The target is a type II toxin-antitoxin system toxin of the RelE/ParE family, from the Patescibacteria group: MVRYQVLTHRAVKKFIDTLDRPRRARIDRFYEIFVLYGNALPVKYLKKIASRVWELRPGDVRLFLTIKGNTGYVVHAIYKKTQKTPKKDLDLAIKRIKEEVG

The starting binder is a 90-residue miniprotein: DFEQLNLPLDDDDDDGDEDLEGVDPEVQLHFRIYNFVRRQAREFARRRLTDAAAYVEAVVRYLRRHAGARGEQAEFARRVLRKLIRRAQQ

Co-folded model of the target and the binder:
């Protein structure tokens, strides 16, 4: 089975660095499970929300990524406020994917 | 501007197992394995152990005998525990 990797945008690292330790640990856990399963993760954990955008769902944090080859590029992160992803955050993720991933 | 994150091991805080509700048994087992090996990496650091390779194999052997970690699960445990021990030593 092919193993994935995760690369995290500098802005997302800054966001993660502001989180408490339990949230940071949960993100690492989800990263490791993503490394194992990739886009085969159940919808509870990983949901495709646009043609090139996936949403990883660790607890009350949402991480937006694109998958290119065997690499997940995490481009944006927010606290979950509603069940629906805000348009501004989806648009930012799409923009950053296009500009910085290709 | 992308990097592989290296999140430190520096606390006893645990966010519990609520991620496990409503998942299939195989995915649940990998989450449980991650939680367990994270605790073992913290224990390795707390005890100031030095032989990471021996410790990793002892933990993996335990998981095989007592948690049903076979093949892929054992390799997952080994890889993640090695990573977490390295982070604790940085």
């Amino acid at each position: 089975m092919v193993r994935y990797q995760v690369l995290t945008h500098r802005a997302v690292k800054k966001f993660i660095d502001t989180l408490d330790r339990p949230r940071r640990a949960r993100i690492d856990r989800f990263y490791e499970i993503f490394v194992l399963y990739g886009n085969a993760l159940p919808v509870k954990y990983l949901k495709k929300i646009a043609s090139r955008v996936w949403e990883l769902r660790p607890g009350d944090v949402r991480l937006f990524l694109t998958i290119k080859g065997n690499t997940g590029y995490v481009v944006h992160a927010i606290y979950k406020k509603t069940q629906k992803t805000p348009k501004k955050d989806l648009d930012l993720a799409i923009k950053r994917i296009k500009e910085e991933v290709g | 501007d992308f990097e592989q994150l290296n999140l430190p091991l520096d606390d006893d805080d645990d966010d519990g197992d609520e991620d496990l509700e409503g998942v299939d048994p195989e995915v649940q087992l990998h989450f449980r394995i991650y939680n367990f090996v994270r605790r073992q990496a913290r224990e390795f650091a707390r005890r100031r152990l030095t032989d990471a390779a021996a410790y990793v194999e002892a933990v993996v052997r335990y998981l095989r005998r007592h948690a049903g970690a076979r093949g892929e699960q054992a390799e997952f445990a080994r890889r993640v525990l090695r990573k977490l021990i390295r982070r604790a030593q940085q």

The site spans a target strand around Leu7 and Thr8, an arginine-rich helical surface running through Arg21, Arg29 and Tyr37, and a loop bearing Pro42 and Tyr45. The binder meets it with a long, acidic N-terminal loop and its first and third helices. All structures and binding effects here are computed rather than measured. Each design mutates the incumbent, the best binder so far, and is compared with it.

In the event of F31L, in the binder's first helix, affinity will probably decrease. Phe31 lies against the target's Arg29, Phe30, Ile33 and Tyr45. Leucine retains the others but loses Phe30, suggesting that this hydrophobic patch suits the reach of an aromatic ring.

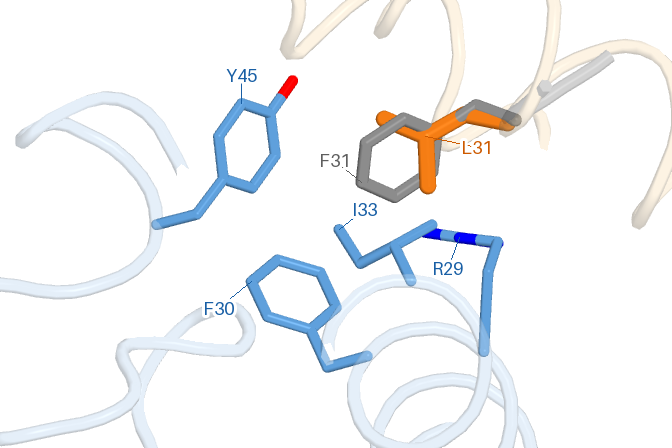
F31L beside target Arg29, Phe30, Ile33 and Tyr45, with the old side chain gray, the new one orange and target residues blue. Each close-up shows one of several predicted models, with close polar atoms joined by dashes; the discussion ignores those that don't recur across predictions.

According to the structural model, V23L with E26D decreases binding. Leu23, in the binder's loop, adds the target's Pro42 to an existing contact with Tyr45, and Asp26, in the first helix, forms a backbone hydrogen bond to target Tyr37. Binder Glu21 loses its hydrogen bond to target Lys44, but the contacts do not clearly explain the decline.

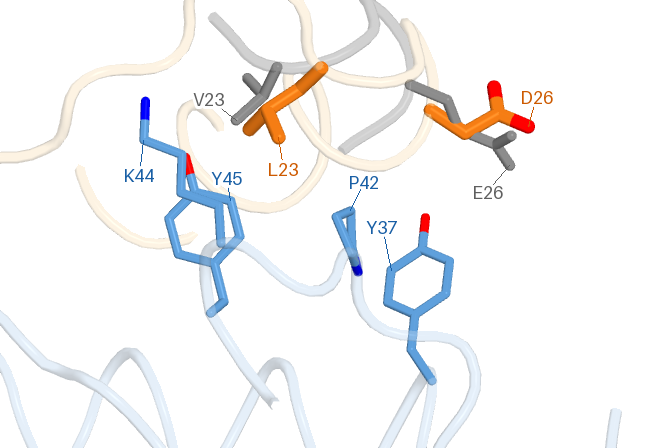
V23L and E26D with target Tyr37, Pro42, Lys44 and Tyr45.

As long as Q4P and V23L are included, the binder is expected to outbind the incumbent. Gln4 only grazes the target's strand, whereas Pro4 rests on its Leu7, and Leu23 again spans target Pro42 and Tyr45. The binder's Leu5 and Leu7 also reach target Ile16. Proline may stiffen the loop in a useful shape, although this design cannot separate the two mutations. Both are carried forward.

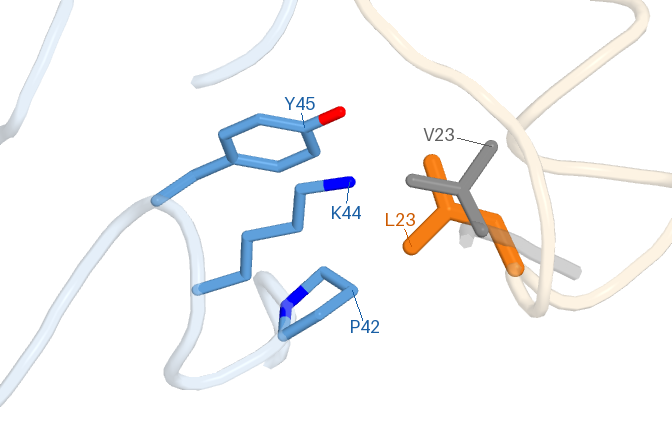
V23L with target Pro42, Lys44 and Tyr45.

After F31V, the binder is predicted to lose affinity relative to the new incumbent. Valine touches only the target's Ile33, giving up Arg29, Phe30 and Tyr45. As with leucine, a smaller side chain appears to leave the patch underfilled.

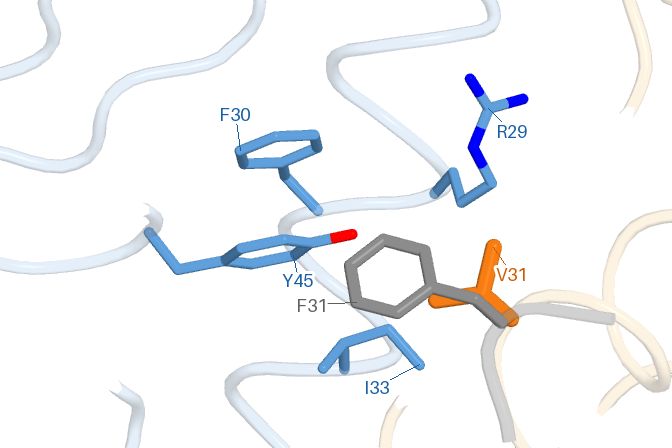
F31V with target Arg29, Phe30, Ile33 and Tyr45.

Our model suggests that P4N greatly hinders recognition of the target. Asparagine merely brushes the target's Val6 and Leu7, where proline was packed against Leu7. This single mutation shows that Pro4 matters, plausibly for both its nonpolar ring and its constrained backbone.

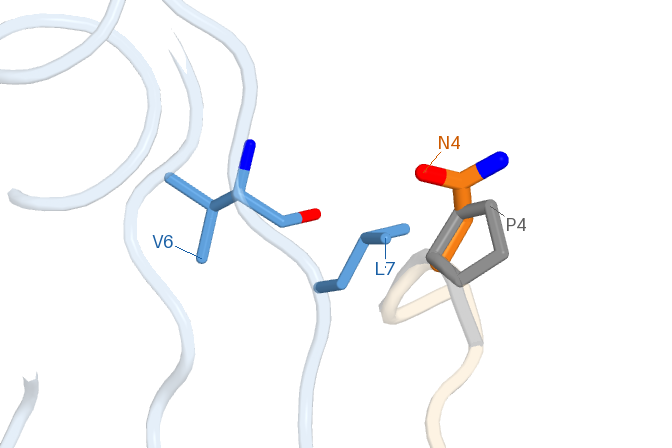
P4N with target Val6 and Leu7.

In the event of F2N and E18I, both in the binder's loop, affinity will probably fall sharply. In the incumbent, Phe2 nestles among the target's Leu7, Thr8, His9, Tyr73, Val75, Glu100 and Val101, while Glu18 forms salt bridges with its Arg26 and Arg29. The variant cannot be placed reliably, so its contacts are unknown; losing either the ring or the charge could be responsible.

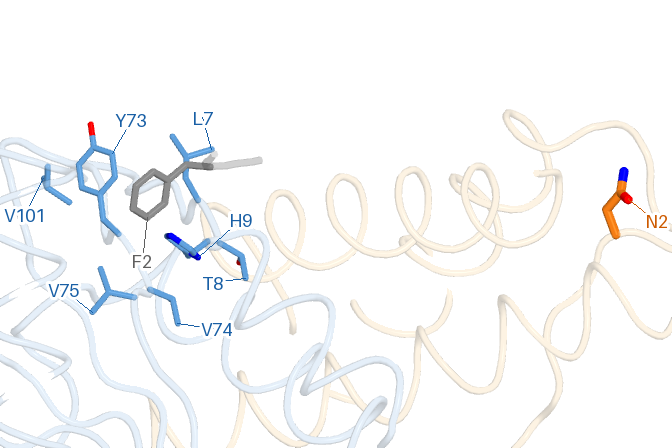
F2N, laid onto the earlier design's pose, with target Leu7, Thr8, His9, Tyr73, Val75 and Val101.

According to the structural model, L7Y with V27Y weakens binding. The binder's Leu7 contacts target Ile16, Arg24 and Asp28; tyrosine gives up Asp28 and hydrogen-bonds to Asp17 and the Lys13 backbone. In the first helix, Tyr27 keeps target Tyr37, adds Pro42 and bonds to the Ala40 backbone. These gains do not explain the result, though burying polar groups can cost more than new hydrogen bonds repay.

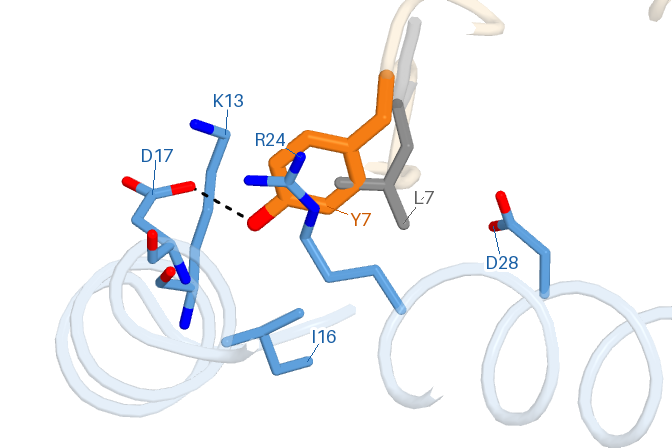
L7Y with target Lys13, Ile16, Asp17, Arg24 and Asp28.

As long as F2D is included, the binder is expected to underperform the incumbent by a wide margin. Aspartate abandons the phenylalanine's pocket and scarcely reaches target Leu7. The binder's Asp1 and Glu3 also lose their backbone hydrogen bonds to target Arg10 and Thr8, so Phe2 seems to anchor the whole terminus against the strand.

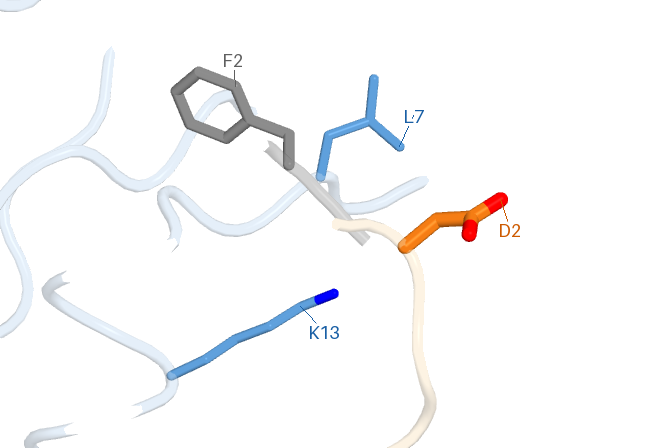
F2D, with the old binder laid onto the new pose, beside target Leu7 and Lys13.

After F2Y and E18Y, the binder is predicted to show a large loss in affinity. No dependable pose emerges. Tyr2 keeps a ring but adds a hydroxyl that the pocket may not accept, while Tyr18 lacks the charge that paired with target Arg26 and Arg29. Neither mutation can be blamed alone.

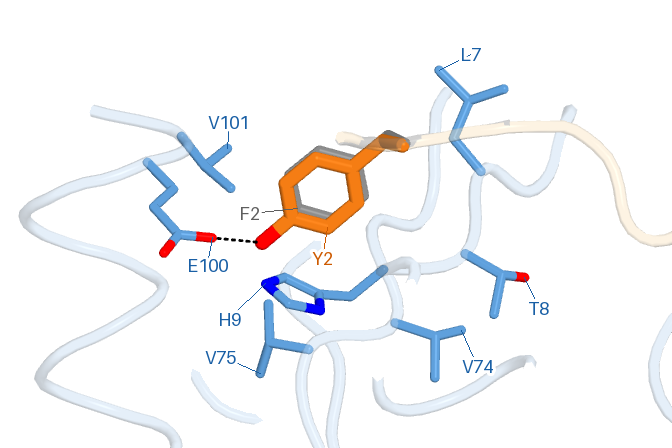
F2Y with target Leu7, Thr8, His9, Val75, Glu100 and Val101.

Our model suggests that D15N has little effect on recognition. Either side chain sits at the fringe of the interface, just grazing target Arg29. Salt bridges shift among neighboring binder aspartates, with Asp12 and Asp17 losing partners and Asp19 gaining target Arg26 and Arg29, so this acidic loop may be able to compensate. The incumbent stays.

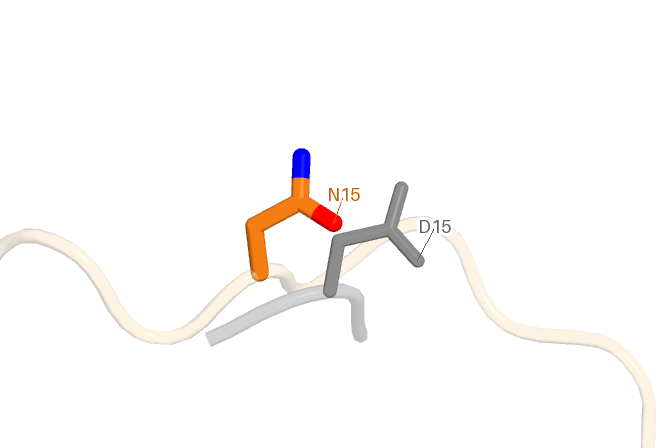
D15N, with no target residue close enough to be drawn.

In the event of R38K, in the binder's first helix, affinity will probably drop. Arg38 lies on target Ala25 and forms a salt bridge with target Asp28. Lysine keeps the charge, yet loses the bridge and most of the packing, which points to a need for arginine's reach and broad guanidinium group.

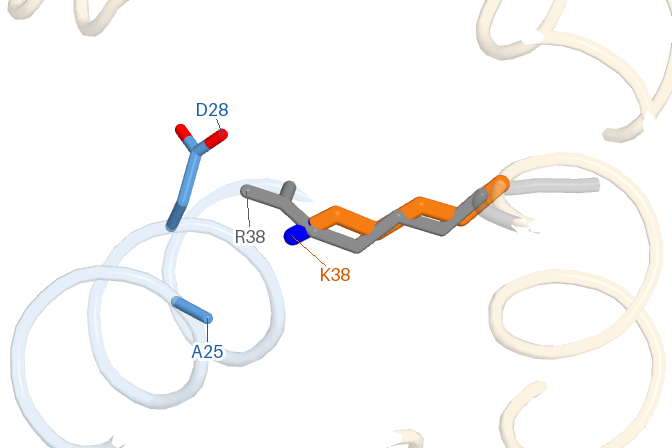
R38K with target Ala25 and Asp28.

According to the structural model, D13E with R38Y greatly decreases binding. The binder's Asp13 touches target Arg21 and Ala25, but the longer glutamate finds no stable partner. Tyr38, like lysine, forfeits the bridge to target Asp28 and hardly meets Ala25. Both losses may contribute.

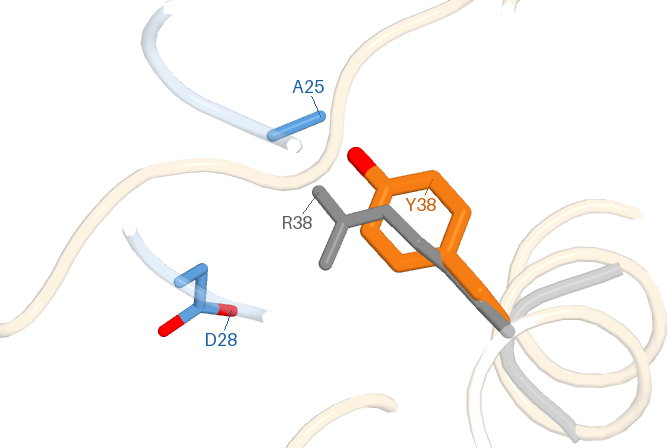
R38Y with target Ala25 and Asp28.

As long as E72D and F76Y are included, both in the third helix, the binder is expected to fall far short of the incumbent. Glu72 lies along target Met1 and Leu36, which the shorter aspartate no longer holds. Tyr76 keeps Leu36 but loses the contact that phenylalanine made with target Glu32. Even these conservative exchanges appear to loosen the helix's fit.

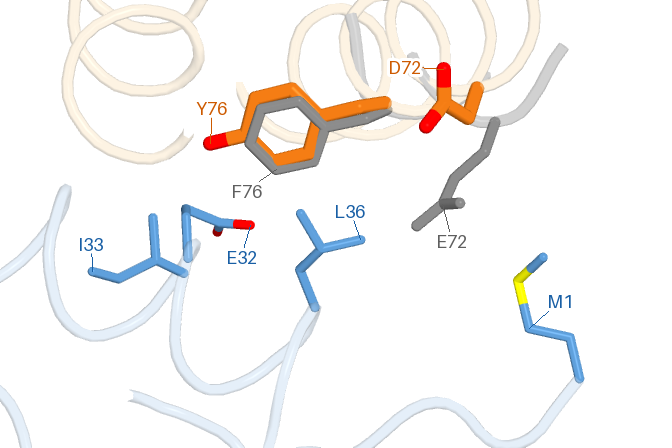
F76Y and E72D with target Met1, Glu32, Ile33 and Leu36.

After D14R and L23M, the binder is predicted to have lower affinity. Asp14 touches target Pro22 and pairs with target Arg26; arginine does neither, as might be expected of a positive charge facing a basic surface. Met23 keeps target Tyr45 but loses Pro42, so either mutation could account for the decline.

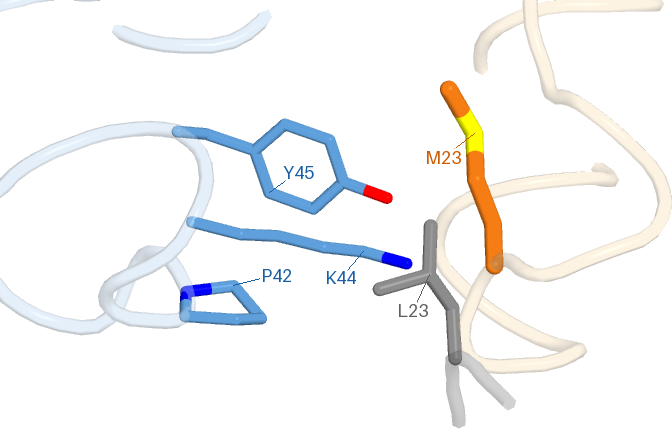
L23M with target Pro42, Lys44 and Tyr45.

Our model suggests that E26D with Q89L enhances recognition, and both mutations are carried forward. Asp26, like the glutamate, only skims target Tyr37, although binder Val27 gains a backbone hydrogen bond to it. Position 89, at the end of the third helix, makes no lasting contact before or after. The cause is uncertain, particularly as E26D appeared earlier in a less favorable design.

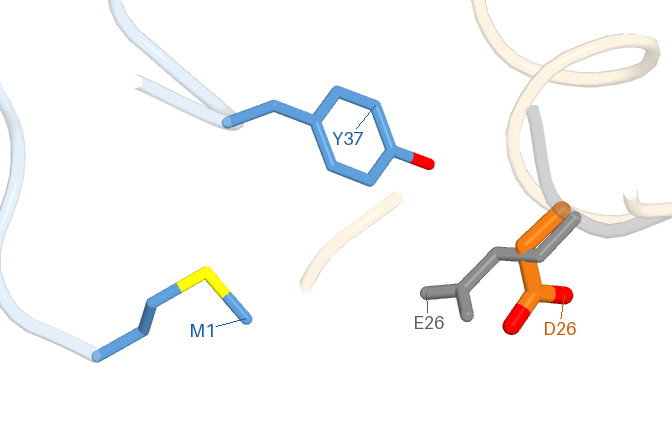
E26D with target Met1 and Tyr37.

In the event of P4E and F31W, affinity will probably decrease steeply. Glu4, like asparagine, loses the packing against target Leu7. Trp31 keeps target Arg29, Phe30 and Ile33 but not Tyr45, so a larger ring does not cover the patch better. Since replacing Pro4 was already costly alone, tryptophan's share is unclear.

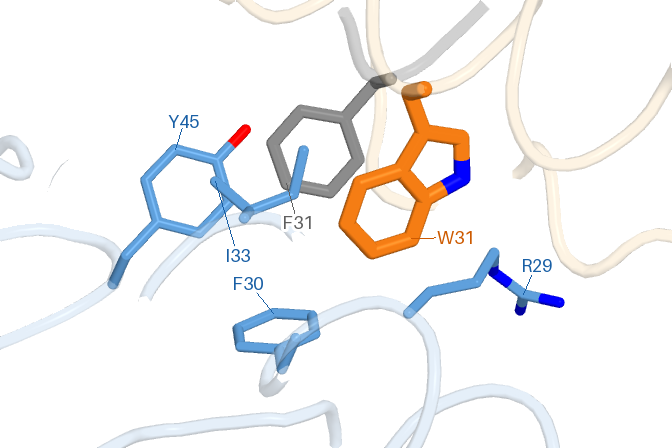
F31W with target Arg29, Phe30, Ile33 and Tyr45.

According to the structural model, E21K with K83L severely reduces binding. The binder's Glu21 lies at the edge of target Lys44, and Lys83, in the third helix, forms a salt bridge with target Glu32. The variant has no trustworthy pose, but bringing like charges together and removing an ion pair could each be harmful.

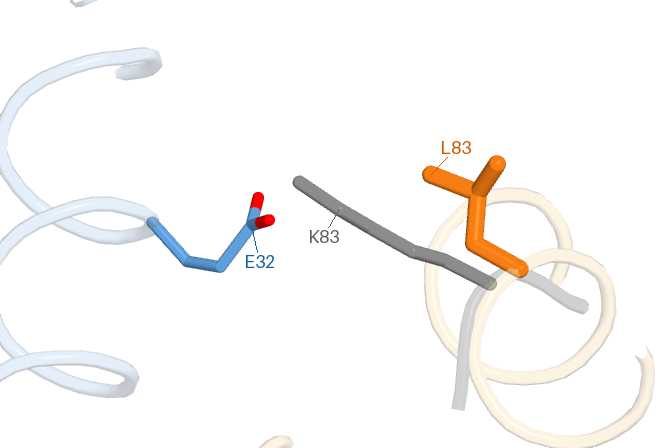
K83L, laid onto the earlier design's pose, with target Glu32.

As long as D24P is included, the binder is expected to outbind the incumbent, and the mutation is kept. Asp24, just before the first helix, has no consistent partner, and proline only brushes target Pro42. Nearby, however, binder Asp26 gains a hydrogen bond to target Tyr37 and binder Val27 settles against Pro42. The benefit is probably indirect, with proline organizing the entry into the helix.

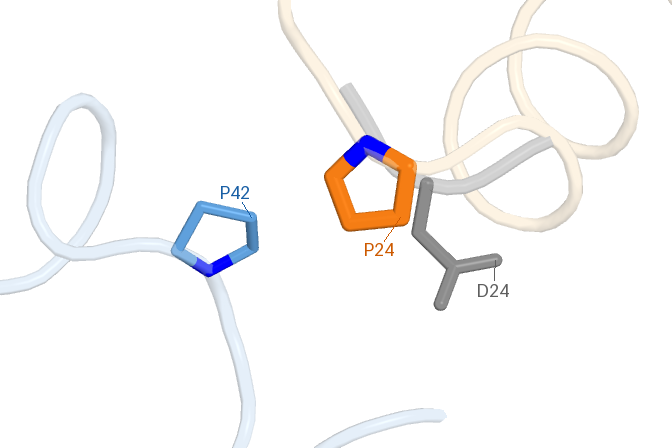
D24P with target Pro42.

After L5K and D26P, the binder is predicted to show a large loss in affinity. Leu5 packs against target Lys13, Ile16 and Tyr31, and lysine holds none of them. Pro26 loses aspartate's hydrogen bonds to target Tyr37, and the bond from binder Val27 goes too. The design thus sacrifices both a hydrophobic contact and a polar network, in unknown proportion.

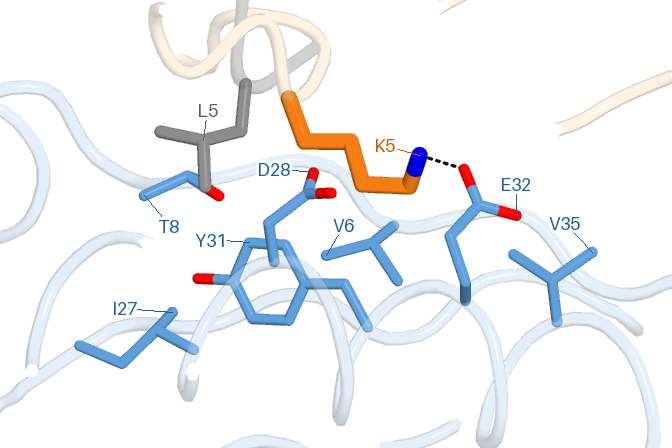
L5K with target Val6, Thr8, Ile27, Asp28, Tyr31, Glu32 and Val35.

The best design carries Q4P, V23L, D24P, E26D and Q89L, and is predicted to bind far better than the starting binder, with a confidently modelled interface: DFEPLNLPLDDDDDDGDEDLEGLPPDVQLHFRIYNFVRRQAREFARRRLTDAAAYVEAVVRYLRRHAGARGEQAEFARRVLRKLIRRALQ

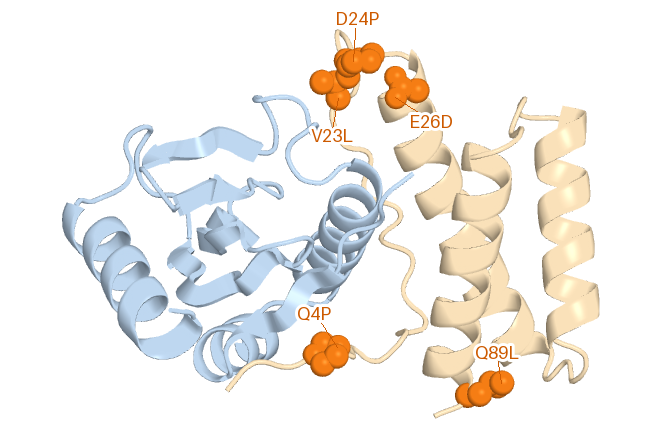
The final complex, with the target pale blue, the binder pale orange and side chains that differ from the start as orange spheres.

The predictions favor a binder with phenylalanine at position 2, in the pocket beside the target's strand, and at position 31, across target Arg29, Phe30, Ile33 and Tyr45. They favor arginine at 38, facing target Asp28, and proline at 4 and 24, where it probably shapes the loop. Evidence from paired mutations is less direct, but supports leucine at 5, 7 and 23, Asp26 beside target Tyr37, acidic loop residues such as Asp14 and Glu18 opposite the target's arginines, and Glu72, Phe76 and Lys83 along target Leu36 and Glu32. They disfavor shrinking the aromatic anchors, putting charges on hydrophobic contacts, making the acidic loop more positive, and assuming that a similar side chain or an extra hydrogen bond will serve as well as a close fit.